The target was a CSD domain-containing protein from Streptomyces, possibly a single domain of it, with the sequence: MATGKVQQWDEAQGEGKIKEDQAGAQLEFSSQDLAQPTDRMTLRRGDKVQFRVDEPGHAADIEKA

The starting design was a 94-residue minibinder with the sequence: GYVRLGNLTLSERDVNTIRDLYKKFGLSKEFEDFIESLKKGPSKEELEEIAYDFFIKGVEAVQEAKKKGKISKKEYNDAIDKIAKFHVAVKSSQ

Predicted starting complex, target first:
């Protein structure tokens, strides 16, 4: 389980980036990586999230913290 | 073409796409209620609540259909994309 903040989110394209808290790594994600599909419509830059890093550079199972 | 709904100007194609989508999932009344609400010219705060309630109902219906095996993963993803794009269009049309 990792945490970070949404750095970038494009609701229409369903694409975003997270800055991971501990290492400061930039992680990519898409709308399909959101645990709650309805979060696509409310997610904003600066939102705190928790997630799993499933591959280098990629976040999955993203939930608002 | 474009249609004016209250203070919003929206693509007729986008409006018709969402009408057809919501009809497919049994939400025609919710769609018509949404359109009537927009025509009343809601404030920015009222519009945010109206839009959120409307779009959440659509996402939940699409999710339920996927869970029941009534639509494919591609159909699910396509429907969610259409809902999200229209949500952005409604928010940006003010």
């Amino acid at each position: 389980m990792a945490t970070g903040k949404v750095q970038q989110w494009d609701e229409a394209q369903g694409e975003g980036k997270i800055k991971e808290d501990q290492a400061g790594a930039q992680l990519e994600f898409s709308s399909q990586d959101l645990a709650q599909p309805t979060d696509r419509m409310t997610l904003r830059r600066g939102d705190k999230v928790q997630f799993r890093v499933d591959e280098p550079g990629h976040a999955a199972d993203i939930e608002k913290a | 073409g474009y249609v004016r709904l209250g203070n919003l100007t929206l693509s007729e194609r986008d409006v018709n796409t969402i009408r057809d989508l919501y009809k497919k999932f049994g939400l025609s009344k919710e769609f018509e209620d949404f359109i009537e609400s927009l025509k009343k010219g809601p404030s920015k705060e009222e519009l945010e609540e109206i839009a959120y309630d409307f779009f959440i109902k659509g996402v939940e219906a699409v999710q339920e259909a996927k869970k029941k095996g009534k639509i494919s993963k591609k159909e699910y993803n396509d429907a969610i994309d259409k809902i999200a794009k229209f949500h952005v269009a409604v928010k940006s049309s003010q």

The site comprised a loop bearing target E11 and A12 and a helical region bearing P37, T38, R40, M41 and T42. Binder helix 3 lay against the helical region, while helix 4 reached from there to the loop. All structures and binding outcomes described here were computed, and none was measured. Each mutation was made in the binder, and each mutant was compared with the parent sequence, the best design up to that point.

The first mutant, carrying I to V at position 56 and V to R at position 88, was predicted to bind far less readily. Binder I56 had rested on target T38, and V88 on target E11 and A12, but the mutant could not be placed reliably. The effects of the two mutations could not be separated.

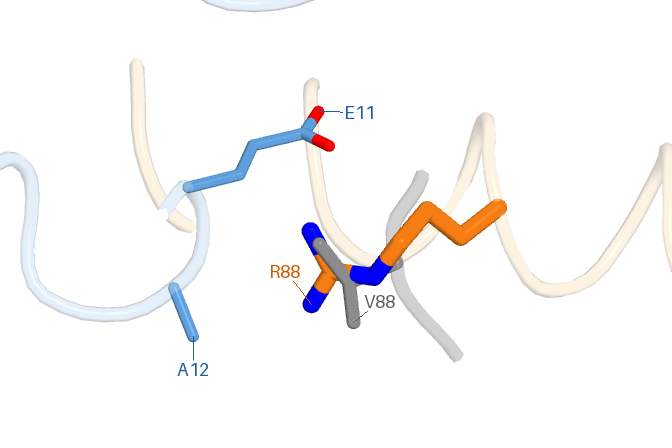
V to R at position 88 beside target E11 and A12, with the old side chain gray, the new one orange and target residues blue. Each close-up shows one of several predicted models, with close polar atoms joined by dashes; only those that persist from model to model count as bonds in the text.

When D to W at position 81 and I to Y at position 83 were introduced, the computed verdict was severe impairment. No dependable binding mode remained. Binder I83 had contacted target M41, and D81 had formed a salt bridge with target R40, which an uncharged tryptophan could not preserve.

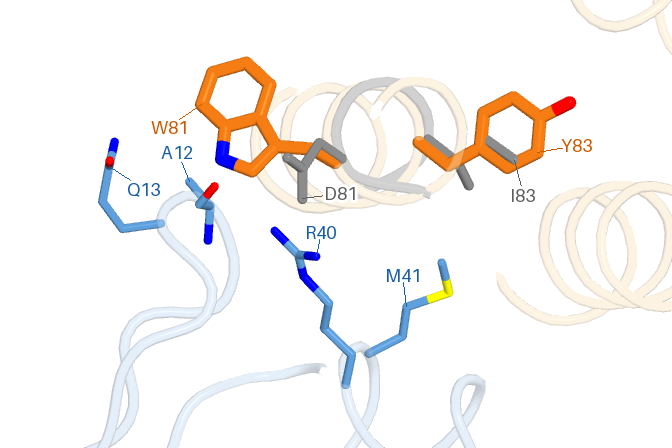
D to W at position 81 and I to Y at position 83, laid onto the parent's pose, with target A12, Q13, R40 and M41.

The predicted outcome of I to Y at position 83 alone was a gain in binding, and this mutant became the parent sequence. The tyrosine only grazed target M41, which now sat against binder A84 and drew back from F55 and V59. These shifts did not readily explain the gain, but the result implicated W81 in the preceding loss.

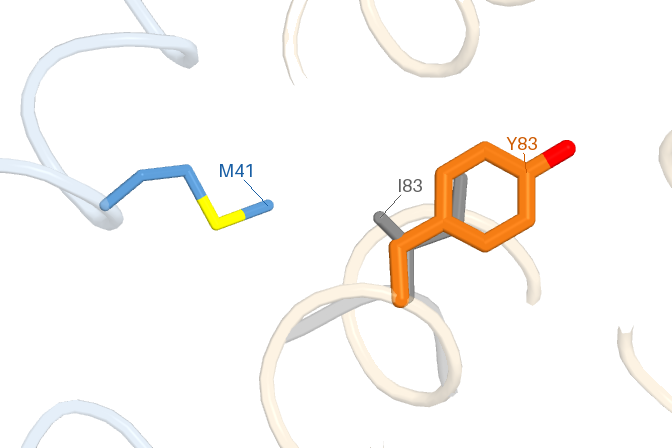
I to Y at position 83, with target M41.

With H to K at position 87 in place, modelled binding fell sharply. The histidine on helix 4 had hydrogen-bonded to target E11 and lain against both E11 and M41. Lysine gave no convincing complex, suggesting that a charge complementary to the glutamate could not replace the ring's fit.

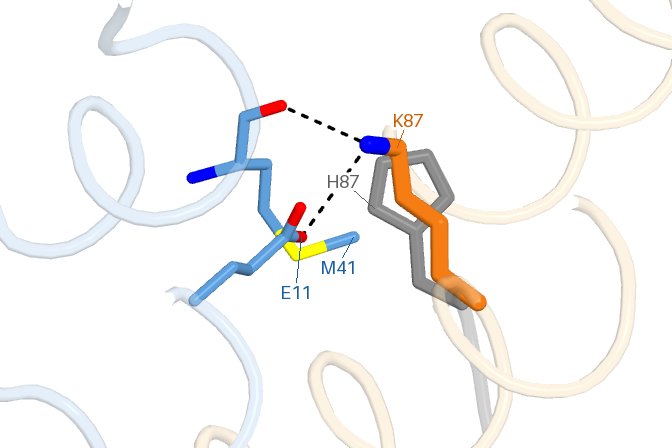
H to K at position 87, with target E11 and M41.

V to M at position 88 was, by prediction, a major setback. The compact valine had nestled against target E11 and A12, whereas the mutant's position was uncertain. The longer methionine may have lacked room beside the loop.

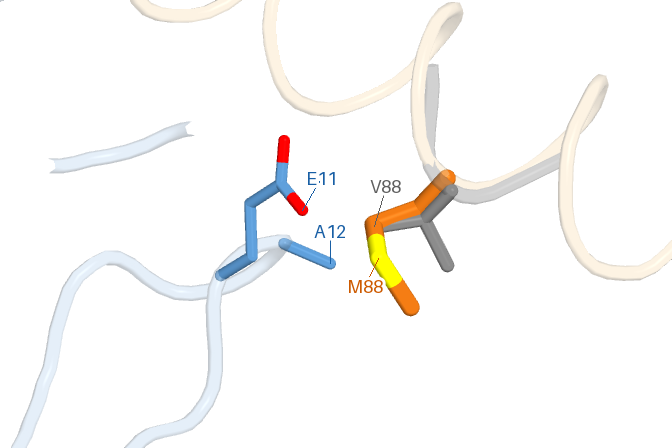
V to M at position 88, with target E11 and A12.

Given H to Y at position 87, the binder was expected to engage the target far less readily. No reliable arrangement emerged. Tyrosine offered a ring and a hydrogen-bond donor, but its greater reach probably misplaced that donor relative to target E11.

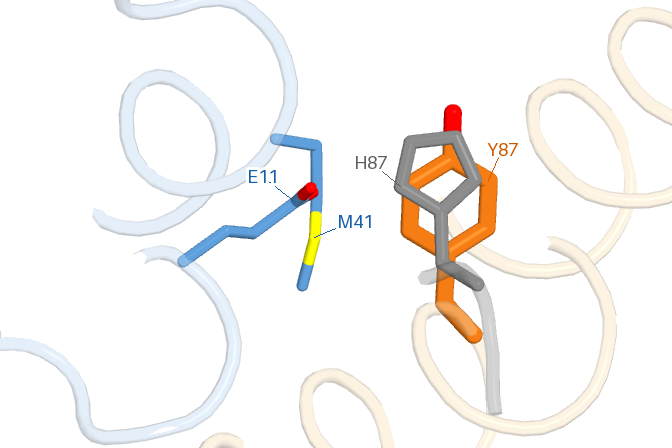
H to Y at position 87, with target E11 and M41.

When H to N at position 87 was introduced, the predicted verdict was again severe impairment. Asparagine can mimic some of histidine's hydrogen bonding, yet this mutant found no settled placement. Contact of the ring with target E11 and M41 therefore seemed to matter too.

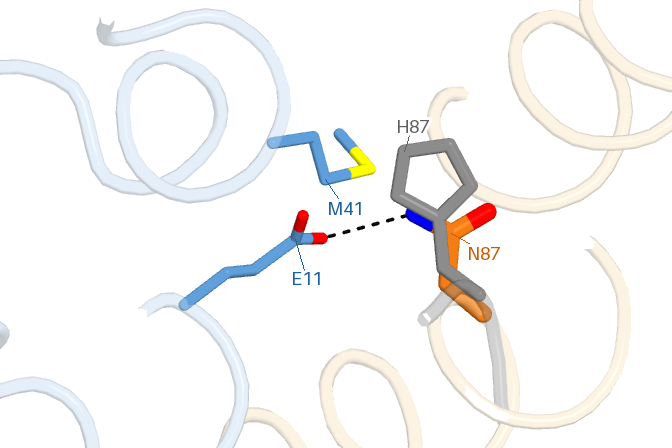
H to N at position 87, with target E11 and M41.

The computed outcome of V to I at position 88 was a large loss of binding. Isoleucine kept valine's branching and added only one carbon, but the complex became ill defined. This suggested very little spare space against target E11 and A12.

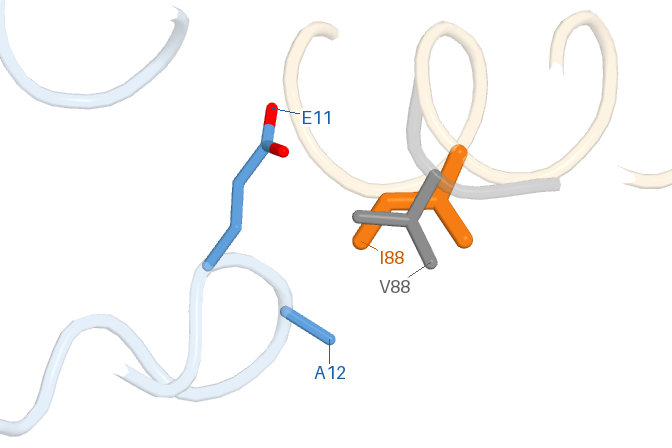
V to I at position 88, with target E11 and A12.

With F to Y at position 55 in place, predicted binding fell steeply. On helix 3, the tyrosine pressed against target M41, which the phenylalanine had only brushed. However, binder A84 lost its contact with M41, and binder V59 its contact with target P37, so accommodating the hydroxyl may have disturbed neighbouring packing.

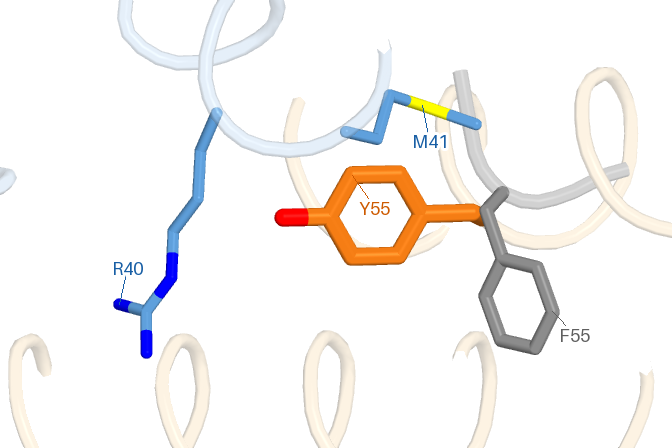
F to Y at position 55, with target R40 and M41.

Combining F to Y at position 55 with A to I at position 84 was modelled as a major setback. Binder A84 had sat against target R40 and M41. Unlike the mutant with Y55 alone, this one had no trustworthy orientation, consistent with isoleucine crowding a space suited to a methyl group.

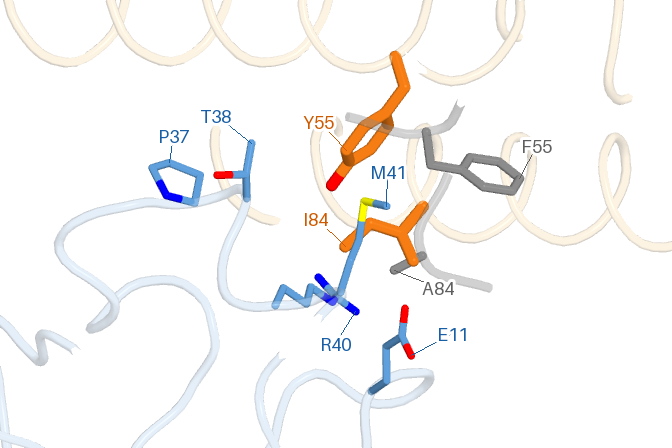
F to Y at position 55 and A to I at position 84, with target E11, P37, T38, R40 and M41.

Bearing H to F at position 87, the binder was predicted to bind much less readily. Its placement was unresolved, and phenylalanine could not have supplied the hydrogen bond to target E11. A ring alone was apparently insufficient.

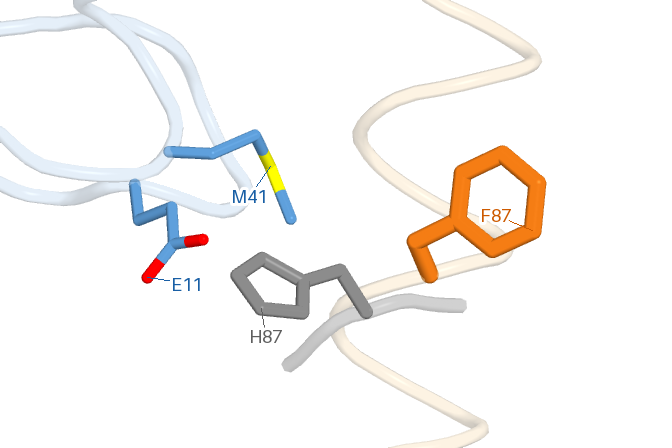
H to F at position 87, with target E11 and M41.

When I to K at position 56 and Y to M at position 83 were introduced, the computed verdict was no real change, and the parent sequence was retained. Lysine touched target T38 more lightly than isoleucine had, and position 83 still only skimmed target M41. Binder F55 and V59 closed onto M41 as A84 left it, so gains and losses may have cancelled.

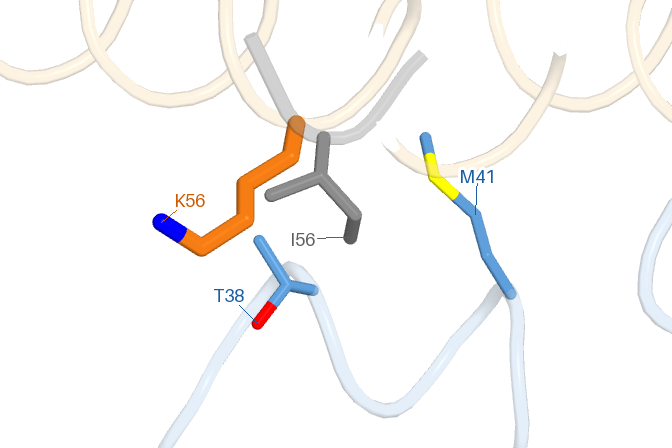
I to K at position 56, with target T38 and M41.

The predicted outcome of D to E at position 78 was essentially unchanged binding, and the mutation was not kept. Neither acidic side chain made lasting contact with the target from this part of helix 4.

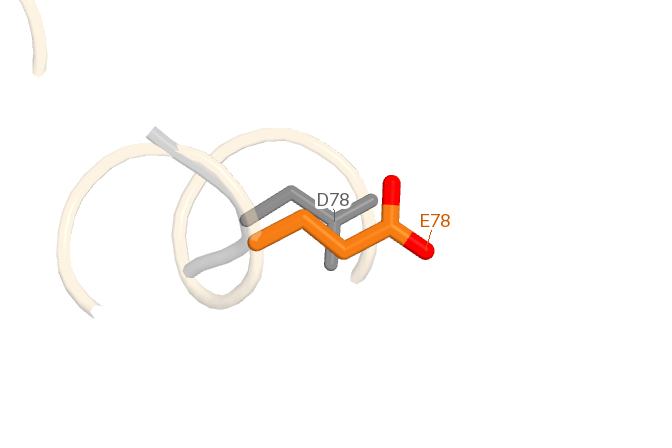
D to E at position 78, with no target residue near enough to be drawn.

With D to W at position 81 and V to L at position 88 in place, modelled binding fell heavily. No credible complex was obtained. The mutations removed the charged partner of target R40 and added bulk beside target E11 and A12. Since W81 had already been damaging alongside Y83, the leucine's share could not be judged.

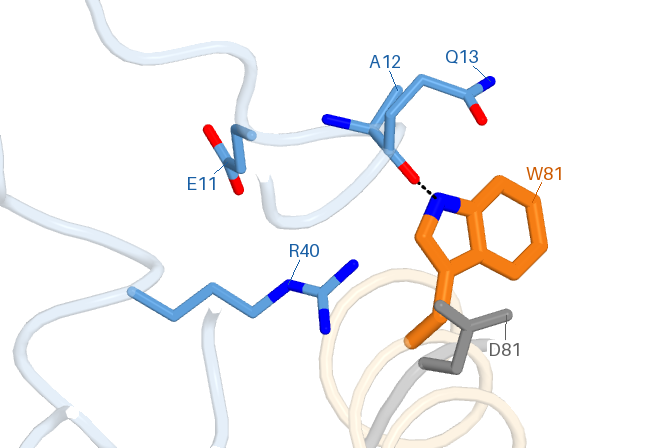
D to W at position 81, with target E11, A12, Q13 and R40.

V to Y at position 88 was expected to be a serious setback. The binder no longer docked consistently, plausibly because a large aromatic ring could not occupy valine's niche against target E11 and A12.

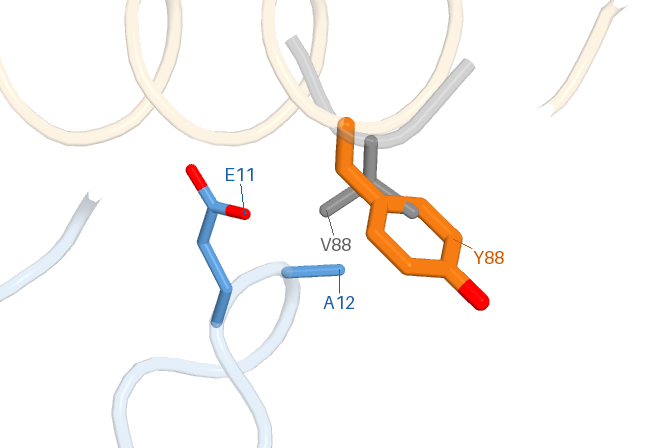
V to Y at position 88, with target E11 and A12.

Carrying Y to L at position 52 and F to L at position 55, the binder was predicted to bind far more readily, and it became the parent sequence. L52 kept the contact with target T42 and also reached M41, while L55 met M41 more fully than phenylalanine had. Binder V59 gained contact with that methionine as A84 lost it. The smaller aliphatic side chains probably let helix 3 fit around it more closely, although neither mutation was tested alone.

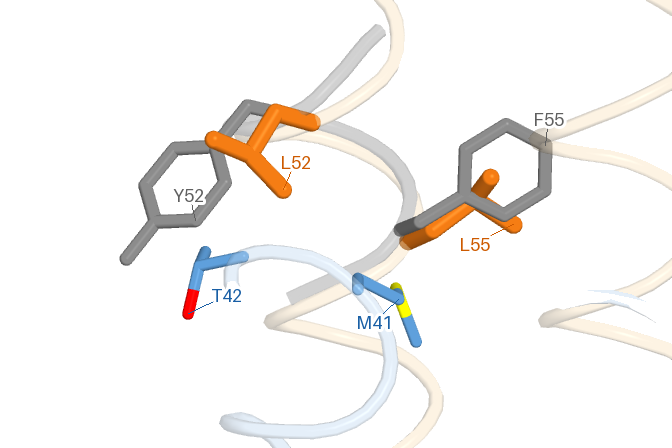
Y to L at position 52 and F to L at position 55, with target M41 and T42.

When I to L at position 80 was introduced, the computed verdict was improvement, and the mutation was carried forward. On helix 4, isoleucine had leaned on target P37, whereas leucine made only glancing contact with P37 and R40. Binder V59 also withdrew from target M41. The contacts did not account for the gain.

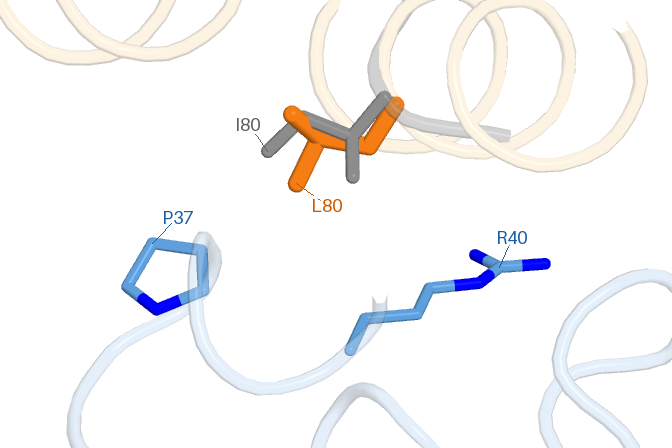
I to L at position 80, with target P37 and R40.

The modelled outcome of A to W at position 84 was a large loss of binding. Alanine had fitted against target R40, and the mutant lacked a well-defined binding mode. The bulky indole presumably held helix 4 away from the target.

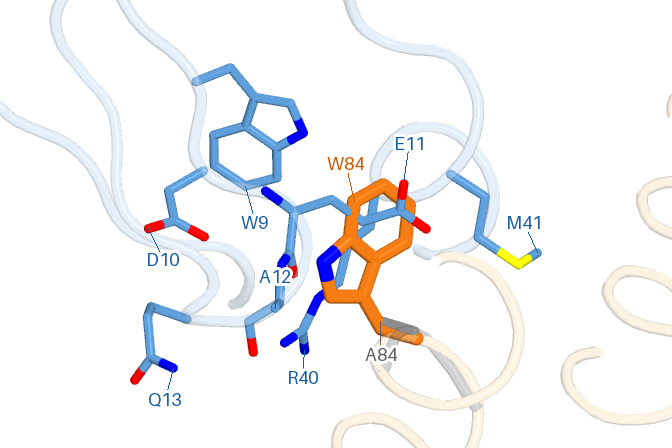
A to W at position 84, laid onto the parent's pose, with target W9 to Q13, R40 and M41.

With Y to N at position 76 in place, predicted binding stayed about level, and the parent sequence was kept. The tyrosine had made marginal contact with target P37 and the asparagine made none that persisted, suggesting a peripheral position.

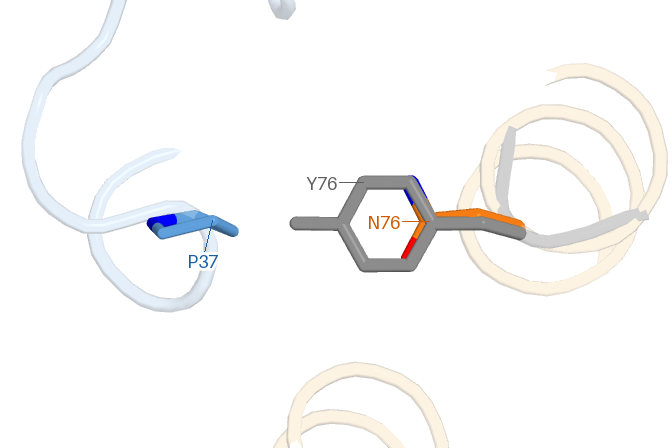
Y to N at position 76, with target P37.

The best design combined Y to L at position 52, F to L at position 55, I to L at position 80 and I to Y at position 83. It was predicted to bind far better than the starting design, through a confidently modelled interface, and its sequence was: GYVRLGNLTLSERDVNTIRDLYKKFGLSKEFEDFIESLKKGPSKEELEEIALDFLIKGVEAVQEAKKKGKISKKEYNDALDKYAKFHVAVKSSQ

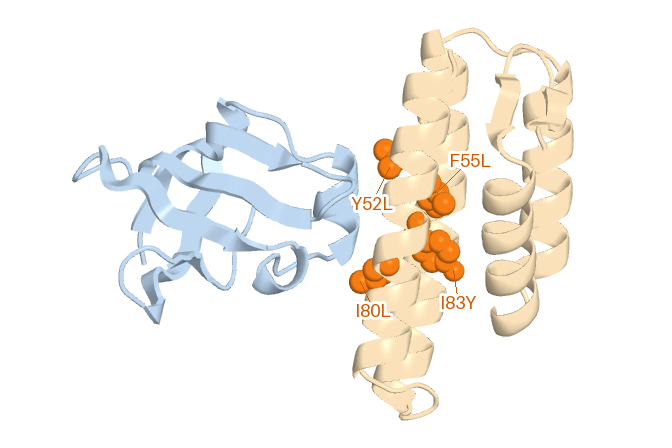
The final complex, with the target pale blue, the binder pale orange and side chains that differ from the start as orange spheres.

Overall, the predictions favored an aliphatic face on binder helix 3, with L52 and L55 together against target M41, I56 on target T38, and V59 on target P37 and T38. On helix 4 they favored keeping the acidic D81 opposite target R40 and the hydrogen-bonding ring of H87 against target E11 and M41. Binder K91 also formed a salt bridge with E11, although it was never varied. L80 and Y83 were preferred to isoleucines despite their light contacts, while the changes at binder positions 76 and 78 mattered little. The closest approaches appeared to need small side chains, namely A84 against target R40 and V88 against the target loop. The predictions disfavored enlarging either of these, replacing H87, exchanging D81 for tryptophan or placing tyrosine at position 55.